Designing a minibinder against TsaE

The target is the tRNA threonylcarbamoyladenosine biosynthesis protein TsaE from Ectothiorhodospiraceae: MQDPHELGPCNTTMAEYASCGETVKFQLPDCAATAALGAAIGRAFSAGMVYLYGDLGAGKTSMVRALLRSRGVEGAVRSPTYTLVETYETDTGRVFHLDLYRLAEPEELHFIGLDELEAADLLTLVEWPERGSGVLPAADLVVRLEHCNFPGEGGSAIDATDPADSPRHVELEPRSDSSAESLRRALSLLDIPSCSSK

The starting binder is a 90-residue helical design: MRRRRGRRGRERRERQERIFRRAAERLEEFRGYEVLQNEDIPKSEIEQIYRQVKHMKEYLEEHMRDFPKFEELMKPEEEILKKLEERLKR

Computed backbone of the complex, before any changes:
């Protein structure tokens, strides 16, 4: 709906908007762009709690995979929907990947050891954070991914396109000054055209 | 300062029942992994399951001792932990 801010007069980068603490909104044209964002976050954030919102197929796990790759993790990366959590020792610290899709009660989070989520050198990535509402620790960064629906076309866009390659709207909301600074660094690593419109 | 009773007590018991049910279901899911019988399961995944059963045990002992069915989970928890510990020593 909103292209109203046009994130960018040509003289202002997305990184500069992020340093002001405001939510940054833009479009990811394909799955490679989603991976690039994931990698940038992995390089810029050493620690913190990251919530990943979006429906099935929105690109959350692909973003996590790219983040882990940017930190040197090799091999298969699958969402831990069954065990709820997977842990990684990476080149720059520990990463916890939570997938709460199958979480039936928020209180189950006590079974995974919430105290461990507060470690100072830990980066935690949470898919489906709404399932843990009321128990999960507060986010430092909120990421929202949403399939693009083209105005005026009507009909279901899902039937006409490969979901993996379709564009996404992304919103990045820092919840602290330190996460705003880290987000600024992440966005400066990306070559996202803030002024190149069609 | 006196505490209120009644509705809070019933809500607490209902919460305990839900937590107990989820703990029991999680233990059965972990048994279905066949963790000691399937050598292809990575050690990291075995360690994850071990930590979760340990956290579950600690949580239940800390917060649910007054729940009548609490003891029904103690033996299954101990059995699973022993099997996981044996696997982690390999």
């Amino acid at each position: 709906m909103q292209d109203p801010h046009e994130l960018g007069p040509c003289n202002t980068t997305m990184a500069e908007y992020a340093s002001c603490g405001e939510t940054v909104k833009f479009q990811l044209p394909d799955c490679a762009a989603t991976a690039a964002l994931g990698a940038a976050i992995g390089r810029a954030f050493s620690a913190g709690m990251v919530y990943l919102y979006g429906d099935l197929g929105a690109g959350k796990t692909s973003m996590v995979r790219a983040l882990l790759r940017s930190r040197g993790v090799e091999g298969a990366v699958r969402s831990p929907t069954y065990t709820l959590v997977e842990t990684y020792e990476t080149d720059t610290g520990r990463v916890f990947h939570l997938d709460l899709y199958r979480l039936a009660e928020p209180e189950e989070l006590h079974f995974i050891g919430l105290d461990e989520l507060e470690a100072a050198d830990l980066l935690t990535l949470v898919e489906w954070p709404e399932r843990g509402s009321g128990v999960l620790p507060a986010a430092d960064l909120v990421v929202r991914l949403e399939h693009c629906n083209f105005p005026g076309e009507g009909g279901s866009a899902i039937d006409a396109t490969d979901p993996a390659d379709s564009p996404r709207h992304v919103e990045l909301e820092p919840r602290s000054d330190s996460s705003a600074e880290s987000l600024r660094r992440a966005l400066s690593l990306l070559d996202i055209p803030s002024c190149s419109s069609k | 300062m006196r505490r209120r009773r009644g509705r809070r007590g019933r809500e607490r018991r209902e919460r305990q029942e839900r937590i107990f049910r989820r703990a029991a279901e999680r233990l059965e899911e972990f048994r279905g992994y066949e963790v000691l019988q399937n050598e292809d399961i990575p050690k990291s995944e075995i360690e994850q399951i071990y930590r979760q059963v340990k956290h579950m045990k600690e949580y239940l002992e800390e917060h649910m001792r007054d729940f009548p069915k609490f003891e029904e989970l103690m033996k299954p928890e101990e059995e699973i932990l022993k099997k996981l510990e044996e696997r982690l020593k390999r």

The target site includes an acidic stretch (E105, E107, E108, E116), nonpolar F111 and I112, and a loop and strand running from Y82 to T87. The binder faces it mainly with helices 1 and 3. All structures and binding outcomes here are computed predictions, not measurements. Each trial alters the parent, meaning the best binder so far.

Q: Trial 1 makes R22->Y and R26->L in helix 1. Is that likely to hurt binding?

A: Yes, predicted binding falls sharply. R22 forms a salt bridge with target E108, and R26 hydrogen-bonds to the backbone of target Y82. The variant has no reliably modelled placement, so its contacts are unknown.

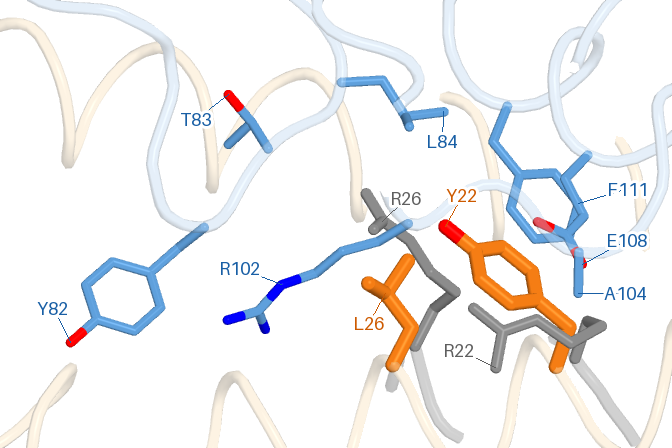
R22->Y and R26->L near target Y82, L84 and E108, with old side chains gray, new ones orange and target residues blue. Here and below, any dashes link polar atoms that lie close in one sampled model; the text goes by what most predictions agree on, which may be fewer bonds.

Q: In which direction, if any, does trial 2 move binding, with R15->L, I19->A and R22->T in helix 1?

A: Far downward, by prediction. The arginines pair with target E107 and E108, while I19 rests against target E107 and F111. Again no dependable complex emerges, plausibly because both charge and nonpolar bulk are removed.

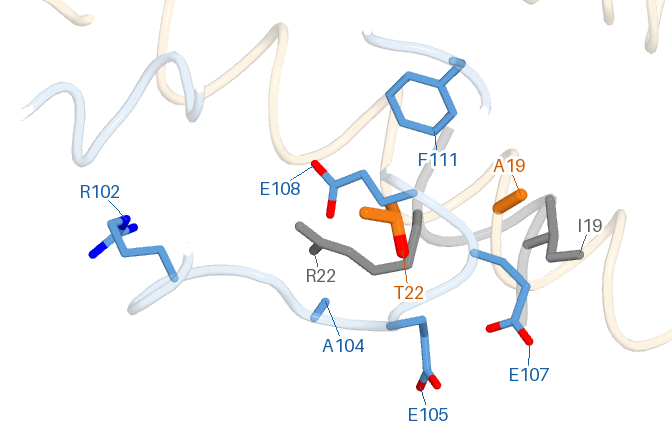
R22->T and I19->A near target E107, E108 and F111.

Q: What's the verdict on trial 3, R26->Y in helix 1?

A: Favourable: predicted binding improves, and this becomes the parent. The bond to target Y82 goes, but the tyrosine meets target F111 and hydrogen-bonds to E108. A ring tipped with a hydroxyl seems to suit this border between nonpolar and acidic surface.

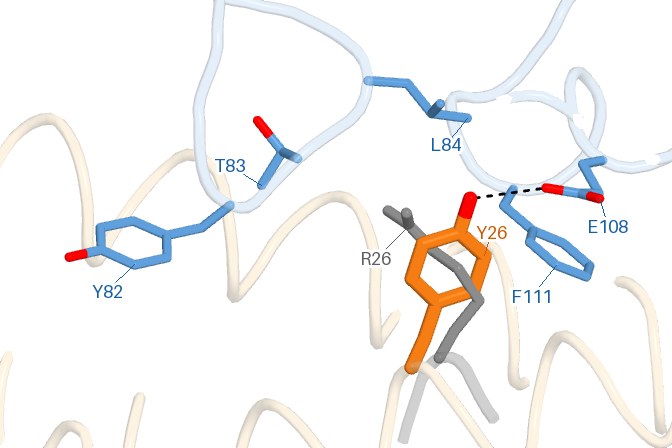
R26->Y near target Y82, E108 and F111.

Q: Is trial 4 likely to hurt, with E34->M in helix 2 and E45->K and H55->N in helix 3?

A: No, it is predicted to help, and all three carry forward. K45 turns a like-charge encounter with target E86 into a salt bridge. N55 trades histidine's hydrogen bond with target E116 for bonds to the backbone of F111 and I112. Position 34 makes no lasting contact either way. The charge reversal looks useful, but no replacement is tested alone.

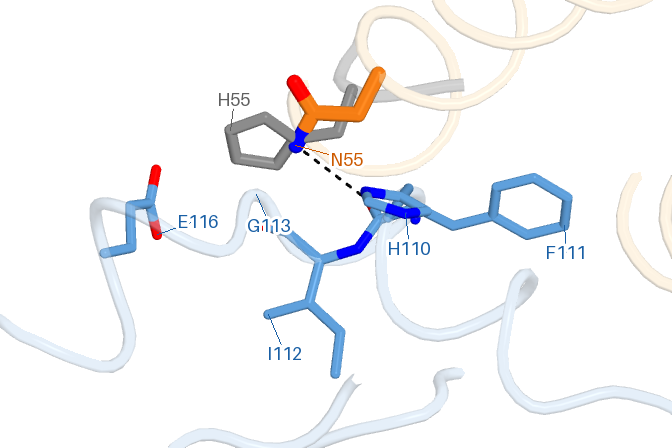
H55->N near target F111, I112 and E116.

Q: Which way does binding move in trial 5, with Q52->M in helix 3?

A: Predicted binding stays about level, and the parent stands. Glutamine touches target T83 and F111 and hydrogen-bonds to the L84 backbone. Methionine retains only T83, though being easier to bury may compensate.

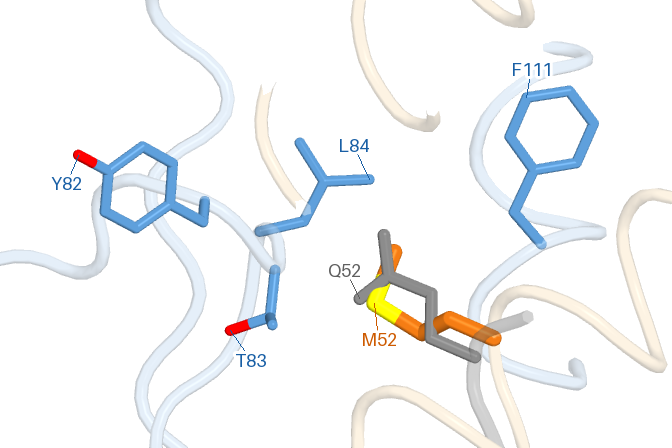
Q52->M near target T83, L84 and F111.

Q: What's the verdict on trial 6, I19->V and F30->D in helix 1?

A: Unfavourable, with much weaker predicted binding. Valine keeps target E105 and swaps E107 for F111. Aspartate abandons the phenylalanine's contacts with target Y82 and T83, and binder Y33 also leaves Y82. Uncovering that loop may be the cost, though valine could contribute.

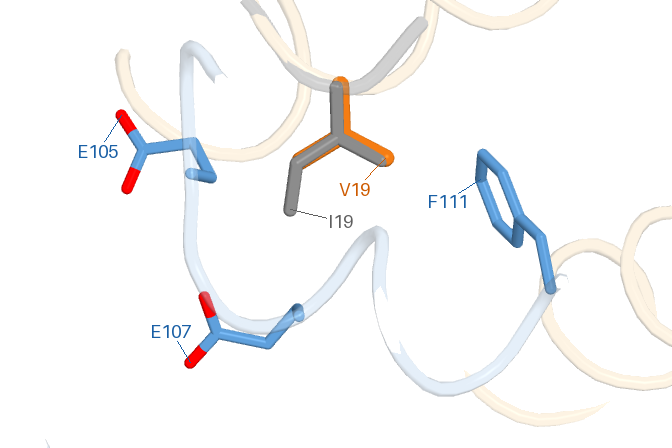
I19->V near target E105, E107 and F111.

Q: Would trial 7, R15->H and R18->F in helix 1, be likely to hurt?

A: Yes, the predicted loss is large. Position 15 shifts from target E105 to a hydrogen bond with E107. F18 lies against target A104 and E105 but cannot keep arginine's salt bridge to E105. This acidic patch probably prefers positive partners.

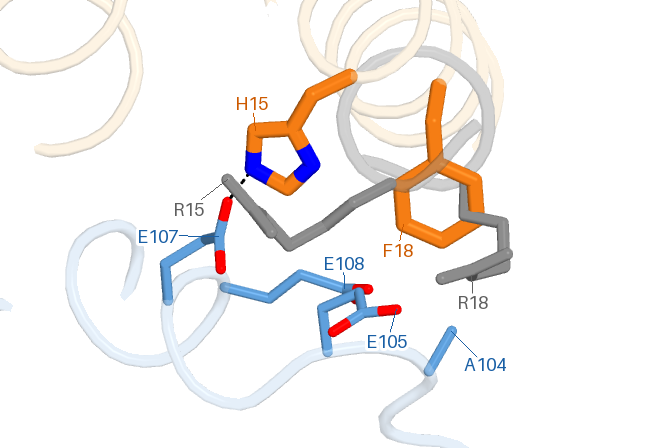
R18->F and R15->H near target A104, E105 and E107.

Q: Where does trial 8, N55->S in helix 3, take binding?

A: Downward, in the prediction. Serine still touches target F111 and I112 but loses asparagine's hydrogen bonds to their backbone, probably because it is too short.

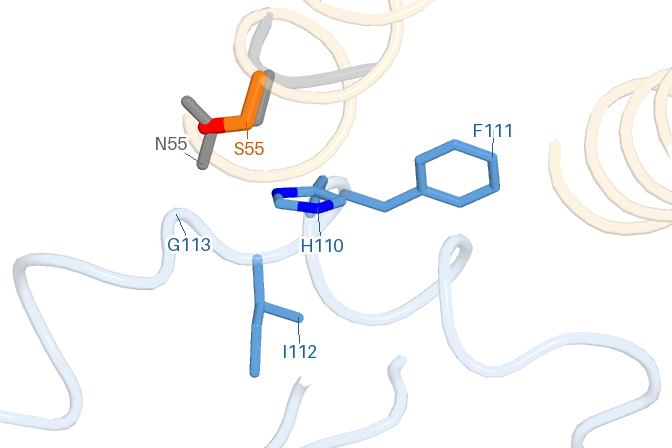
N55->S near target F111 and I112.

Q: What's the verdict on trial 9, R31->I in helix 1?

A: Unfavourable: modelled binding weakens. Neither side chain has a persistent target contact in this comparison, so contacts do not explain the result.

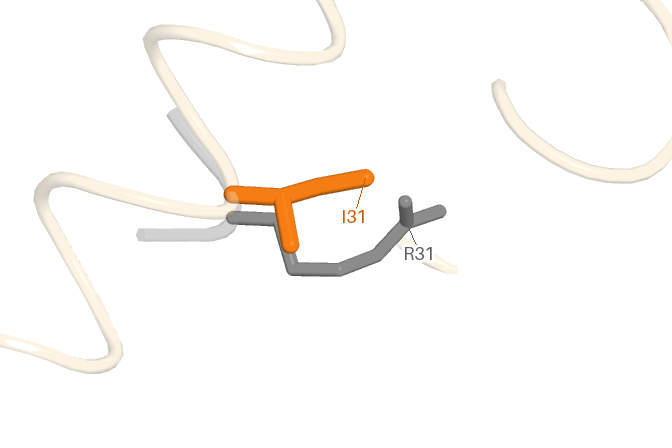
R31->I, with no target residue close enough to be drawn.

Q: Is trial 10 likely to hurt, with R22->Q in helix 1 and R51->Q in helix 3?

A: Yes, predicted binding drops steeply. Q22 hydrogen-bonds to target E108 and the R102 backbone, while Q51 only grazes target F111. The salt bridges to E108 and E116 are both gone, suggesting that neutral contacts are poor substitutes.

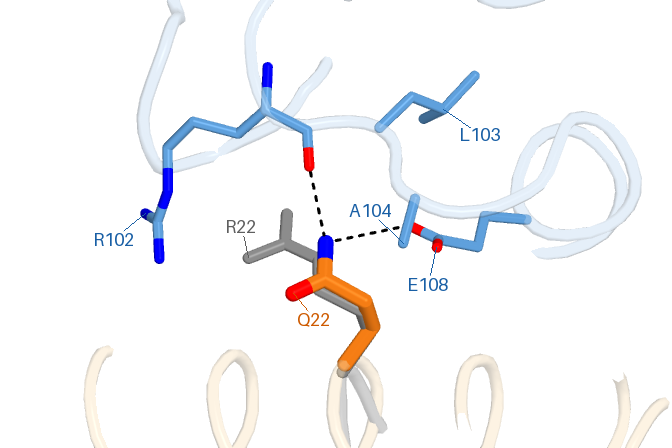
R22->Q near target R102, A104 and E108.

Q: In which direction does trial 11, R18->Y in helix 1, move binding?

A: Steeply downward, as computed. Like phenylalanine earlier, tyrosine touches target A104 and E105 but forfeits the E105 salt bridge. This lone replacement strengthens the inference that position 18 needs its charge.

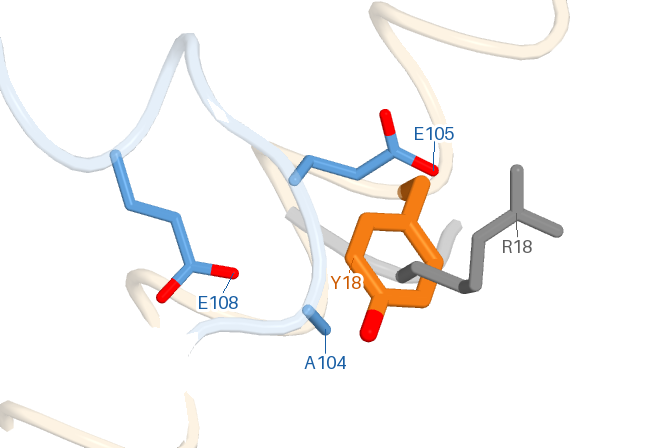
R18->Y near target A104 and E105.

Q: What's the verdict on trial 12, I46->V and Q52->F in helix 3?

A: Favourable: predicted binding rises, and both enter the parent. Position 46 stays clear of the target. F52 gives up the hydrogen bond to the target's L84 backbone and nestles among T83, L84 and F111, a largely nonpolar setting suited to a ring.

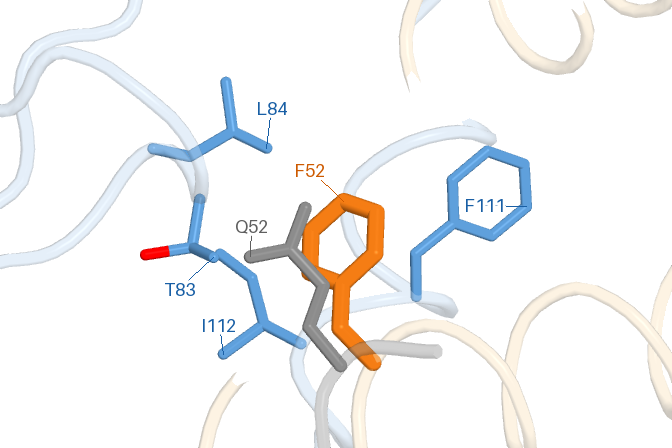
Q52->F near target T83, L84 and F111.

Q: Is trial 13, the reversal F52->Q, likely to hurt?

A: Yes, predicted binding declines. Glutamine regains its backbone bond but loses the ring's nonpolar contact with target L84. Since V46 remains, this isolates a benefit from F52. Given methionine's level result, shape probably matters as well as greasiness.

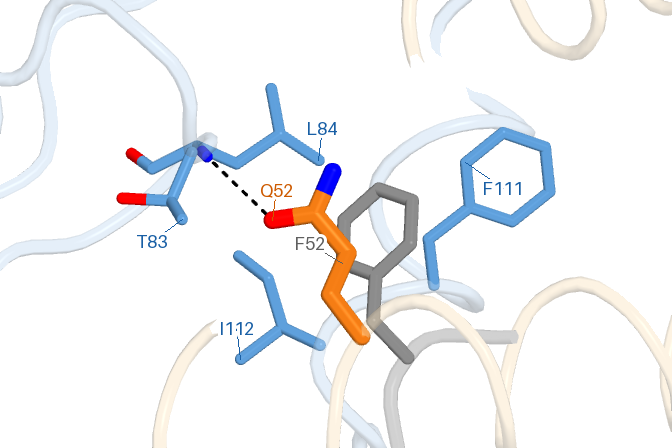
F52->Q near target T83, L84 and F111.

Q: Which way does trial 14 move binding, with Y33->D in helix 2 and F52->Y in helix 3?

A: Far downward, by prediction. Y52 keeps the ring's contacts and adds target I112, while D33 loses touch with target Y82. Either that loss or a poorly accommodated hydroxyl at 52 could be responsible.

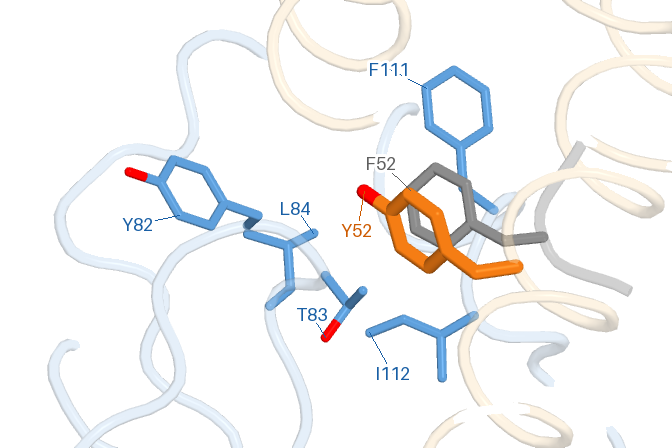
F52->Y near target L84, F111 and I112.

Q: What's the verdict on trial 15, I49->E in helix 3?

A: Favourable: modelled binding improves, making this the parent. Isoleucine only brushes target T83, and glutamate has no stable partner. Elsewhere, binder A23 gains target F111 and binder R15 loses its bridge to target E107. These mixed shifts leave the gain unexplained.

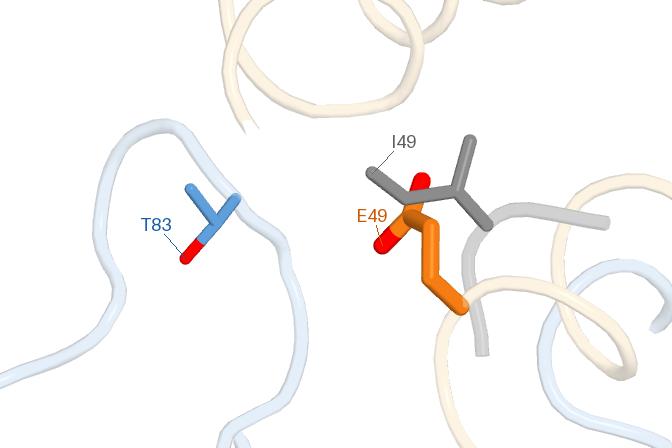
I49->E near target T83.

Q: Is trial 16, I19->V and F30->E in helix 1, likely to hurt?

A: Yes, binding is expected to weaken, so the parent stands. Valine again exchanges target E107 for F111, and glutamate loses the ring's contact with target Y82. Both acids tried at 30 come with V19, so the cause remains unresolved.

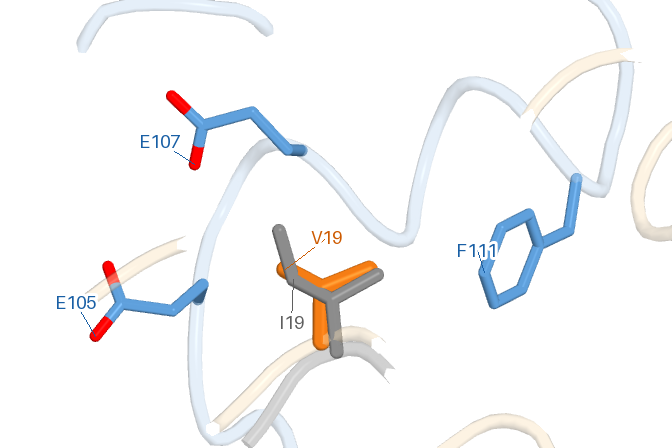
I19->V near target E105, E107 and F111.

The best design is that of trial 15, predicted to bind far better than the start, with a confidently modelled interface. It carries R26->Y, E34->M, E45->K, I46->V, I49->E, Q52->F and H55->N.

Its sequence is: MRRRRGRRGRERRERQERIFRRAAEYLEEFRGYMVLQNEDIPKSKVEQEYRFVKNMKEYLEEHMRDFPKFEELMKPEEEILKKLEERLKR

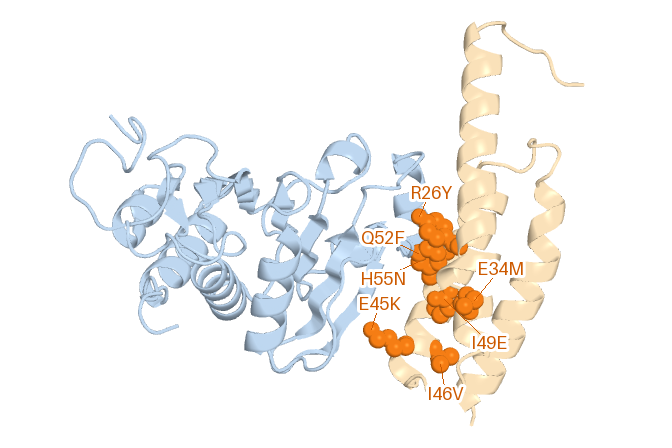
The whole final complex, with the target pale blue, the binder pale orange and side chains that differ from the start as orange spheres.

The predictions favor aromatic and nonpolar side chains around target L84 and F111, chiefly binder Y26 and F52, joined at F111 by M56 and Y59. They favor asparagine at binder 55, reaching the target backbone. Around this centre they favor positive charges facing target acids: R18 with E105, R22 with E108, K45 with E86 and R51 with E116. Of these, only R18 is tested alone.

They argue against aromatic rings at binder 18, serine at 55 and isoleucine at 31, where arginine bonds to the backbone of target T83 and V85 in the final model. More tentatively, they discourage neutralizing R22 and R51, shrinking I19, or putting acids in place of the rings at 30 and 33, near target Y82.